Mutating an antibody Fv against mouse ubiquitin-like protein 3

The target was ubiquitin-like protein 3 from Mus musculus: MSSHVPADMINLRLILVSGKTKEFLFSPNDSASDIAKHVYDNWPMDWEEEQVSSPNILRLIYQGRFLHGNVTLGALKLPFGKTTVMHLVARETLPEPNSQGQRNREKTGESNCC

The starting Fv had these heavy (HC) and light (LC) chains, each numbered sequentially: VH: EVQLVESGAEVKKPGSSVKVSCKASGYTFKSYAIHWVRQAPGQGLEWMGGILIIVNAQYYAQKFQGRVTITADESTSTAYMELSSLRSEDTAVYYCARMKESDEIDDDVWGQGTTVTVSS VL: QSALTQPASVSGSLGQSVTISCTGTSSDVGGYNYVSWYQQHPGKAPNLMIYETTRASGVSNRFSGSKSGNTASLTISGLQAEDEADYYCSSFGSNTPWVFGGGTKLTVL

Folding the sequences together gives this model.
Amino acid sequence: MSSHVPADMINLRLILVSGKTKEFLFSPNDSASDIAKHVYDNWPMDWEEEQVSSPNILRLIYQGRFLHGNVTLGALKLPFGKTTVMHLVARETLPEPNSQGQRNREKTGESNCC
Amino acid sequence: EVQLVESGAEVKKPGSSVKVSCKASGYTFKSYAIHWVRQAPGQGLEWMGGILIIVNAQYYAQKFQGRVTITADESTSTAYMELSSLRSEDTAVYYCARMKESDEIDDDVWGQGTTVTVSS
Amino acid sequence: QSALTQPASVSGSLGQSVTISCTGTSSDVGGYNYVSWYQQHPGKAPNLMIYETTRASGVSNRFSGSKSGNTASLTISGLQAEDEADYYCSSFGSNTPWVFGGGTKLTVL
């Protein structure tokens, strides 16, 4: 919110599927990938149950859409000094190990159990 | 083994509604968006809208705003598209698709298409 | 209604190369939007060929995509009879809806 957010920073309130929230400050030059990695590396203790295995499976959702990893907060024209709400989700469809040794780009979206 | 299977062809009268189903298998349904794309006879592809299932967020092409409703049922791994106030120009094949949204996501999966014919 | 402009048709002889263009604006093709290319044979669903400049799984290296300014291009080298199809570009991004070009019919002579 305006009184606690530096005038040159963007405050993101991230909401997990569980409903837990945490606020983080970023610059307009930070990309969605940068944000995902930062949150992964500084994972809140309160979010222990939501821990993920890699930053690569984290995605940001803004205004009902997944952000591409290279999109910066500046490109979204987010207001400085204010809080913007986004969802942070784990995309659990990252490639499972392929028994034939194929790489990720050649997978067809394998399931984990069935 | 990843599949999207759509419901059967429909013949509808003008002014009615149609609801097409899209059953997913072979992947974690809620982790991907599902999009709806239509194609009138002899015409190009037209994106109608989509749903981000994990957060239950829908978004629609402006042309269809107010006439289209897209939903998903996680318990049956099925997405739905309902188009209301049908007109003859809505005669088309309707596809559901899991479309590639980033470099690390697997390639597209498309349903077989559902033919909807609107005639009096 | 499409903001993406493709030629209505292109043709080429067996073994030659052909390029299909997809022209948009600085706010879609030239911006943060990604461009994909689809091949569609009659009676079939579209098939993803290129995501940005990366070939989809199983797609021949005869297909390549490039982007310069506000124009994306699909190049098909070594044309084969089965390449005869309709080709669509699409553009999408975090702040924009998906949109398809009007389509290009490729005829192999």

Every structure and change in binding described here was predicted by computer, and none was measured in the lab.

The first variant, HC I105L, was predicted to impair binding. In CDR-H3, Ile105 had rested against the target's Arg91. Leucine is just as large and hydrophobic but branches farther from the backbone, so shape may have mattered. The mutant complex could not be modelled reliably, however, which left that a guess. The starting Fv remained the working design.

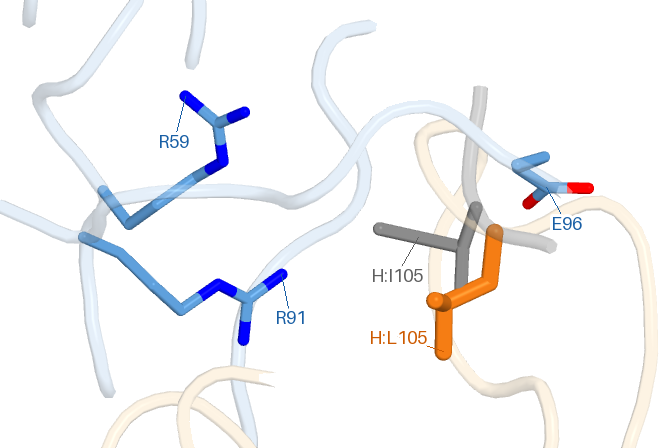
HC I105L is shown with target Arg59, Arg91 and Glu96, with the old side chain in gray, the new one in orange and the target's residues in blue. Each close-up shows one of several predicted models, with close polar atoms joined by dashes; the description keeps to bonds found in a majority of the models.

LC S94L also impaired predicted binding and was dropped. Ser94, in CDR-L3, had touched target Leu67 and formed a hydrogen bond to the backbone of target His68. Leucine has no hydroxyl for such a bond and needs more room. Either difference might have been responsible, but no trustworthy structure emerged to tell them apart.

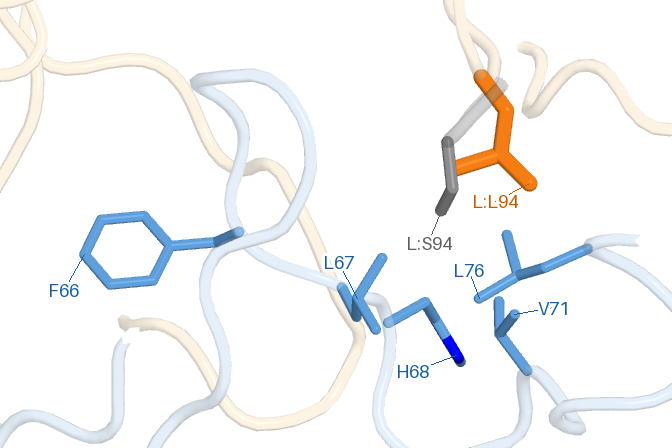
LC S94L appears beside target Phe66, Leu67, His68, Val71 and Leu76.

With HC L52I, predicted binding stayed about the same. Leucine and isoleucine at this CDR-H2 position both lay against target Ile61, Gly64, Arg65 and Phe66, suggesting that the patch accepted either hydrophobic shape. The Fv shifted, bringing HC Thr28 to target Glu96 and Pro97 and HC Tyr59 to target Gln63, without evident benefit. Leu52 stayed.

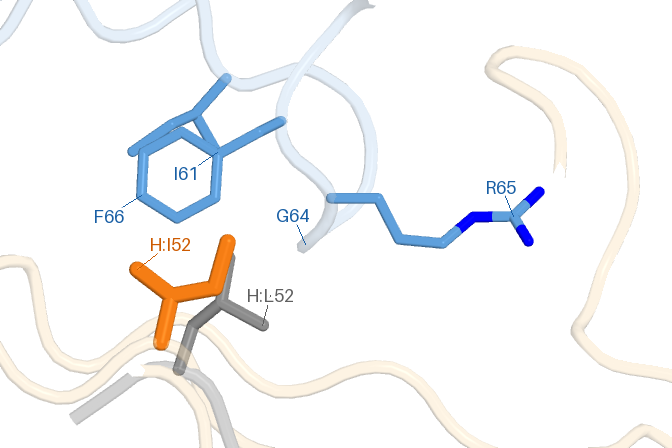
HC L52I is drawn with target Ile61, Gly64, Arg65 and Phe66.

The mutation HC S102D was predicted to improve binding. Serine at this CDR-H3 position had only grazed target Arg59, whereas aspartate formed salt bridges with both Arg59 and Arg91. These arginines sit on strands of the target, and a carboxylate within reach of both positive charges was the likely source of the gain. The Fv also moved so that LC Asn95 met target Leu76. This variant became the working design.

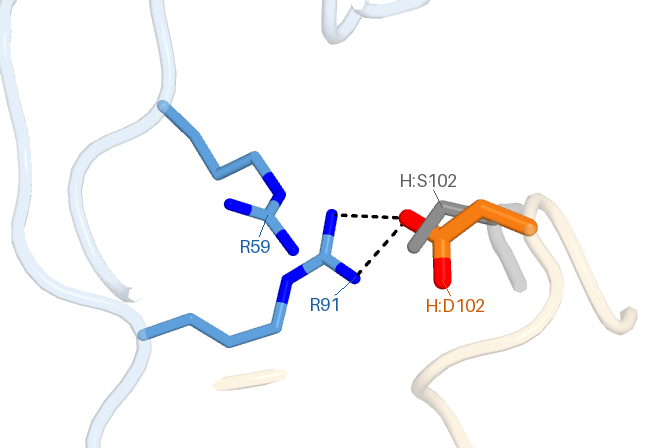
HC S102D is shown with target Arg59 and Arg91.

On that background, LC F92L made little difference to predicted binding. Phe92 in CDR-L3 had been only in marginal contact with target Arg65, and leucine packed against it more fully. As the Fv shifted, hydrogen bonds appeared elsewhere, including one from the HC Glu101 backbone to target His68. But HC Leu52 lost target Ile61 and Arg65, and HC Tyr59 also lost Arg65. The gains and losses may have cancelled, and the mutation was not kept.

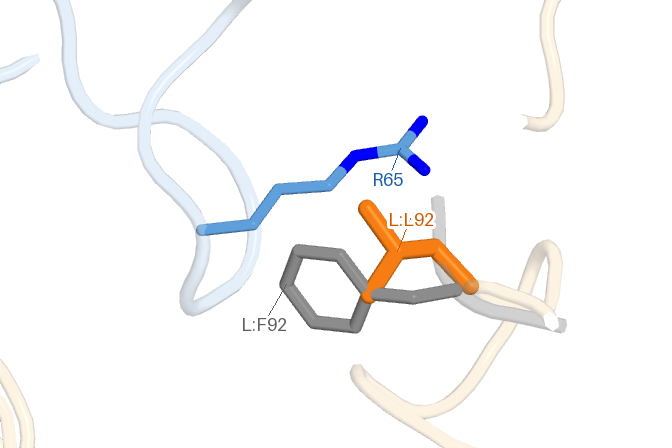
LC F92L is shown with target Arg65, with the old binder laid onto the new pose.

HC D103W left predicted binding essentially unchanged. Asp103 in CDR-H3 had no consistent partner on the target, while tryptophan laid its large ring against target His68. The Fv as a whole docked differently, though, so this was more than one contact added to an existing interface. The new arrangement offered no apparent advantage, and the working design kept Asp103.

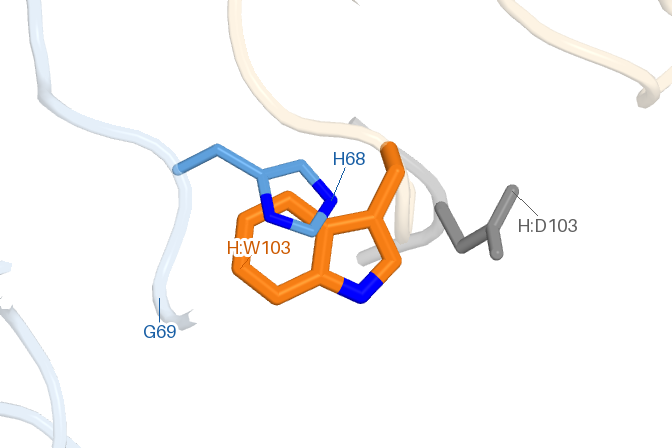
HC D103W appears with target His68 and Gly69.

For HC T28N, the predicted effect on binding was negligible. Thr28 in CDR-H1 had brushed target Glu92. Asparagine instead sat against target Thr93, where HC Ser31 also gained packing and hydrogen bonds. Meanwhile, HC Asp102 lost its salt bridge to target Arg91, and LC Asn95 left target Leu76. A closer hold on the target's loop seemed to come at a price elsewhere, and Thr28 was retained.

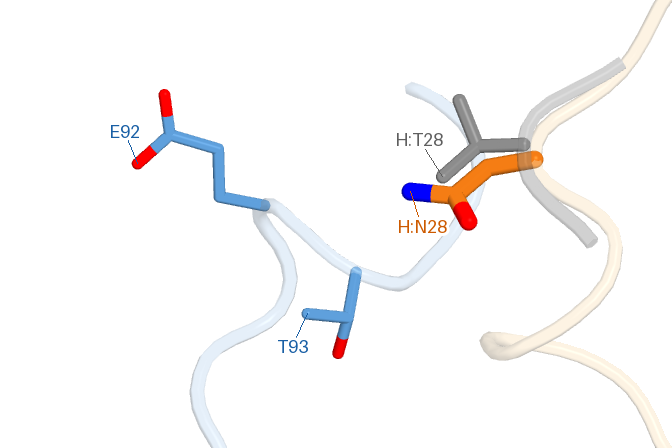
HC T28N is drawn beside target Glu92 and Thr93.

The variant HC Y32S was predicted to bind about as well as the working design. The CDR-H1 tyrosine had packed against target Thr93, and the much smaller serine only skimmed target Arg91 and Leu94. In the shifted complex, HC Ser31 engaged those two residues and HC Val2 reached target Pro97, while HC Asp102 lost its bridge to target Arg59. The new contacts may have made up for the missing ring and bridge. The mutation was set aside.

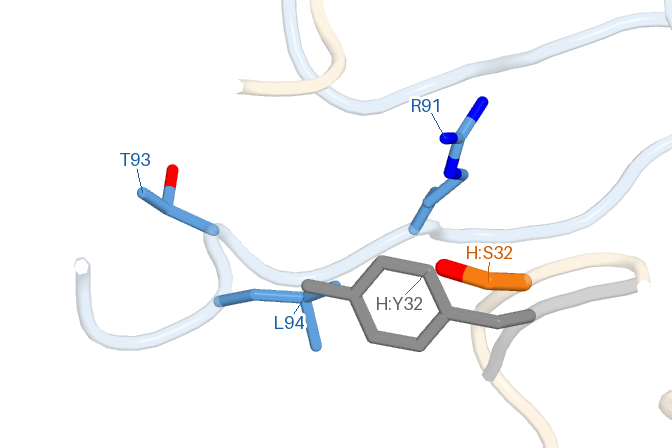
HC Y32S is shown with target Arg91, Thr93 and Leu94.

HC L52I came up again, now in the presence of HC Asp102, and predicted binding hardly moved. Isoleucine once more preserved the contacts with target Ile61, Gly64, Arg65 and Phe66. The heavy chain gained contacts with target Gly64, Glu92 and Thr93, while the light chain gave up packing on Val71 and Leu67. The exchange thus looked neutral on both backgrounds, and leucine remained.

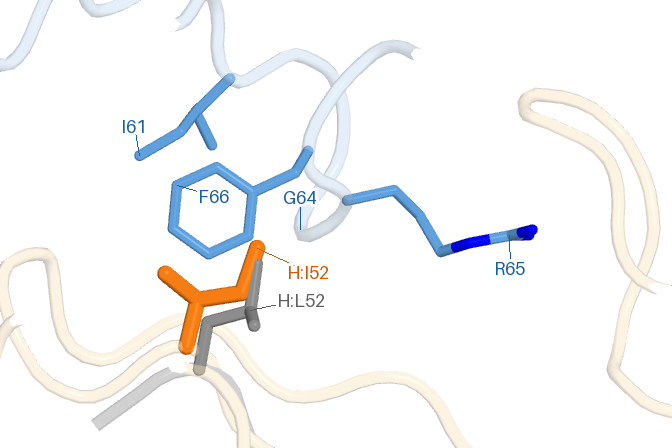
HC L52I appears among target Ile61, Gly64, Arg65 and Phe66.

HC S31D brought no clear change in predicted binding. Ser31 in CDR-H1 had made glancing contact with target Phe66, Arg91 and Glu92. Aspartate packed against Arg91 and formed hydrogen bonds along the target from Arg91 to Thr93, and HC Glu101 gained a salt bridge to Arg91. Against that, HC Lys100 came near the like charge of target Arg105, and CDR-H2 lost packing on target Arg65 and Phe66. An attractive local network was apparently offset by these costs, so the working design stood.

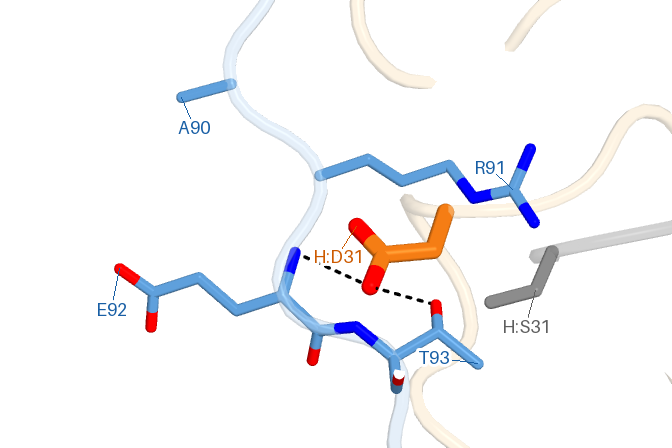
HC S31D is drawn with target Ala90, Arg91, Glu92 and Thr93.

LC Y32N was predicted to impair binding slightly. The CDR-L1 tyrosine had covered target Val71 and Ala75, small hydrophobic side chains in a loop and a helix. Asparagine, shorter and more polar, scarcely reached target His68 and Ala75. Losing that nonpolar cover plausibly explained the modest setback, although contacts also changed elsewhere, with HC Thr28 gaining target Glu92 and LC Asn95 losing target Leu76. The tyrosine was kept.

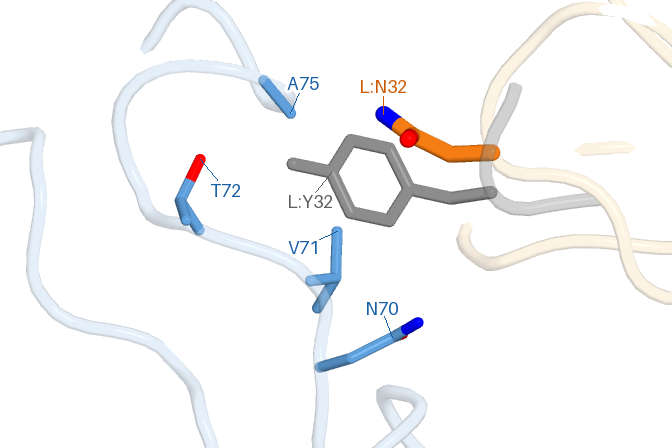
LC Y32N is shown beside target Asn70, Val71, Thr72 and Ala75.

With HC V55I, predicted binding improved. Both valine and isoleucine at this CDR-H2 position packed against Ile61 and His87 on the target's strands, so the extra carbon may simply have filled the same space better. The Fv shifted as well. The LC Gly93 backbone gained a hydrogen bond to target Arg65 and LC Glu82 met target Thr108, while LC Ser94 lost target Leu67 and His68 and LC Asn95 lost Leu76. The contacts alone did not settle the cause. Ile55 joined Asp102 in the working design.

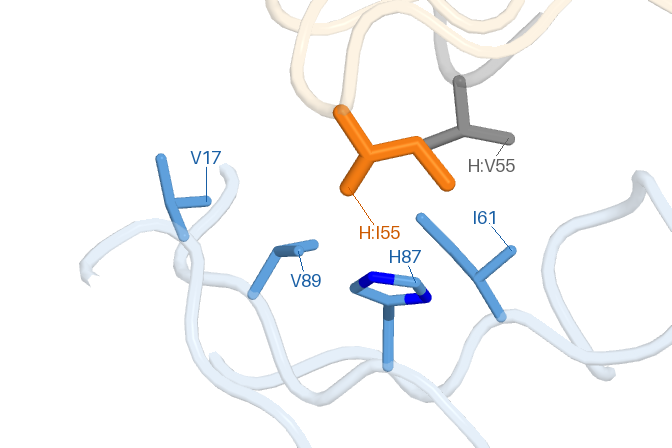
HC V55I appears with target Val17, Ile61, His87 and Val89.

Next, LC F92N was predicted to improve binding further, and it was carried forward. By this stage Phe92 lay against target Arg65 and His68. Asparagine kept only the Arg65 contact, and the recent contacts of LC Glu82 and Gly93 disappeared, so no new interaction accounted for the gain. A small polar amide might have suited the neighborhood of a charged arginine better than an aromatic ring did. Leucine had been neutral here, hinting that a smaller size was not enough, though it had been tried on a different background.

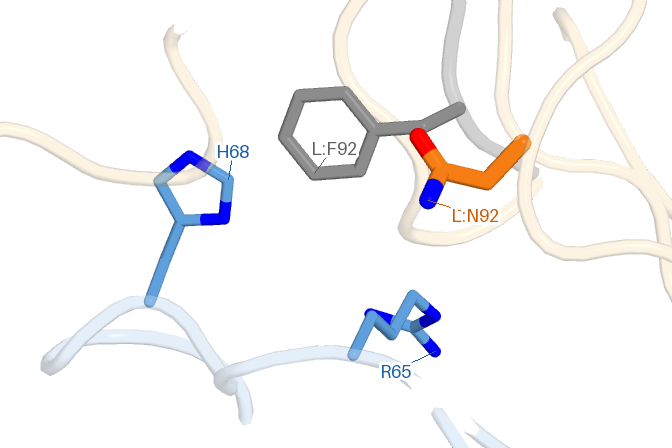
LC F92N is drawn with target Arg65 and His68.

LC G93A had no appreciable effect on predicted binding. Gly93 in CDR-L3 had no stable contact in the working design, and alanine made a hydrogen bond to target Arg65 through its backbone. CDR-H1 picked up contacts with target Glu92 and Thr93, but HC Glu101 and LC Tyr51 both lost hydrogen bonds to target His68. This looked like another even trade, and glycine stayed.

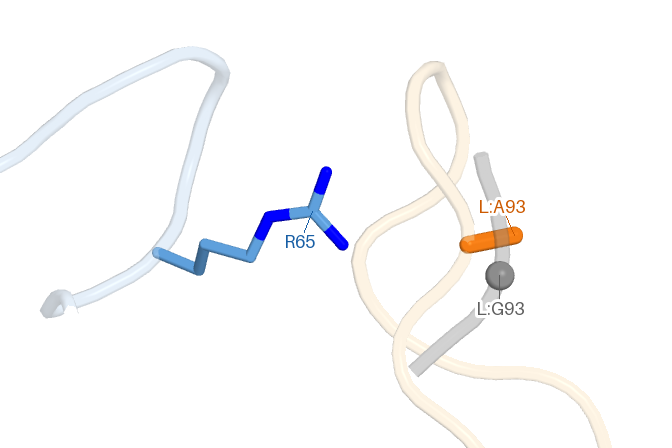
LC G93A is shown with target Arg65.

The best design overall carried HC V55I+S102D and LC F92N: VH: EVQLVESGAEVKKPGSSVKVSCKASGYTFKSYAIHWVRQAPGQGLEWMGGILIIINAQYYAQKFQGRVTITADESTSTAYMELSSLRSEDTAVYYCARMKEDDEIDDDVWGQGTTVTVSS VL: QSALTQPASVSGSLGQSVTISCTGTSSDVGGYNYVSWYQQHPGKAPNLMIYETTRASGVSNRFSGSKSGNTASLTISGLQAEDEADYYCSSNGSNTPWVFGGGTKLTVL

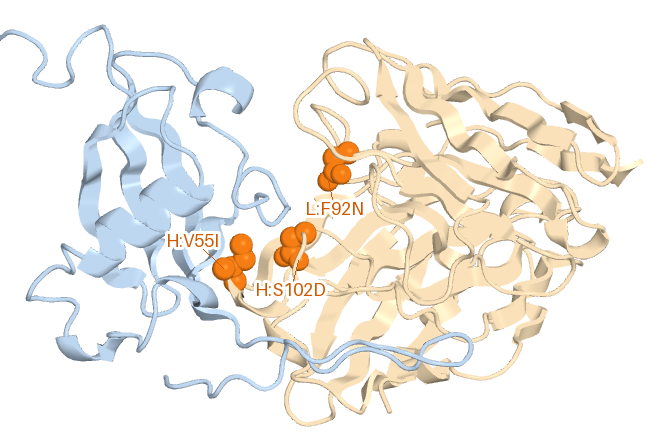
The whole final complex is shown with the target in pale blue, the binder in pale orange and the side chains changed by HC V55I+S102D and LC F92N as orange spheres.

This design was predicted to bind far better than the starting Fv, although its modelled interface was only moderately certain. The predictions favored acidic side chains in CDR-H3 facing the target's arginines. In the final model, HC Asp102 paired with target Arg91, and HC Glu104 with both Arg59 and Arg91. They also favored branched hydrophobic residues in CDR-H2, with Ile55 on target Ile61 and His87, Ile54 on Val89, and leucine or isoleucine at position 52 over Gly64 and Phe66. HC Tyr27, Tyr32 and Ile105 gathered around target Leu94. On the light chain, the preferred residues were an aromatic Tyr32 over target Val71, Ala75 and Leu76 and a small polar Asn92 beside target Arg65, while LC Tyr34 and Tyr51 held target His68.

The predictions argued against leucine at HC 105 or LC 94 and, more mildly, against trading the LC Tyr32 ring for asparagine. They gave little reason to pursue extra hydrogen bonds from CDR-H1 to the target loop around Glu92 and Thr93, since these repeatedly came with lost contacts elsewhere and no net gain in predicted binding.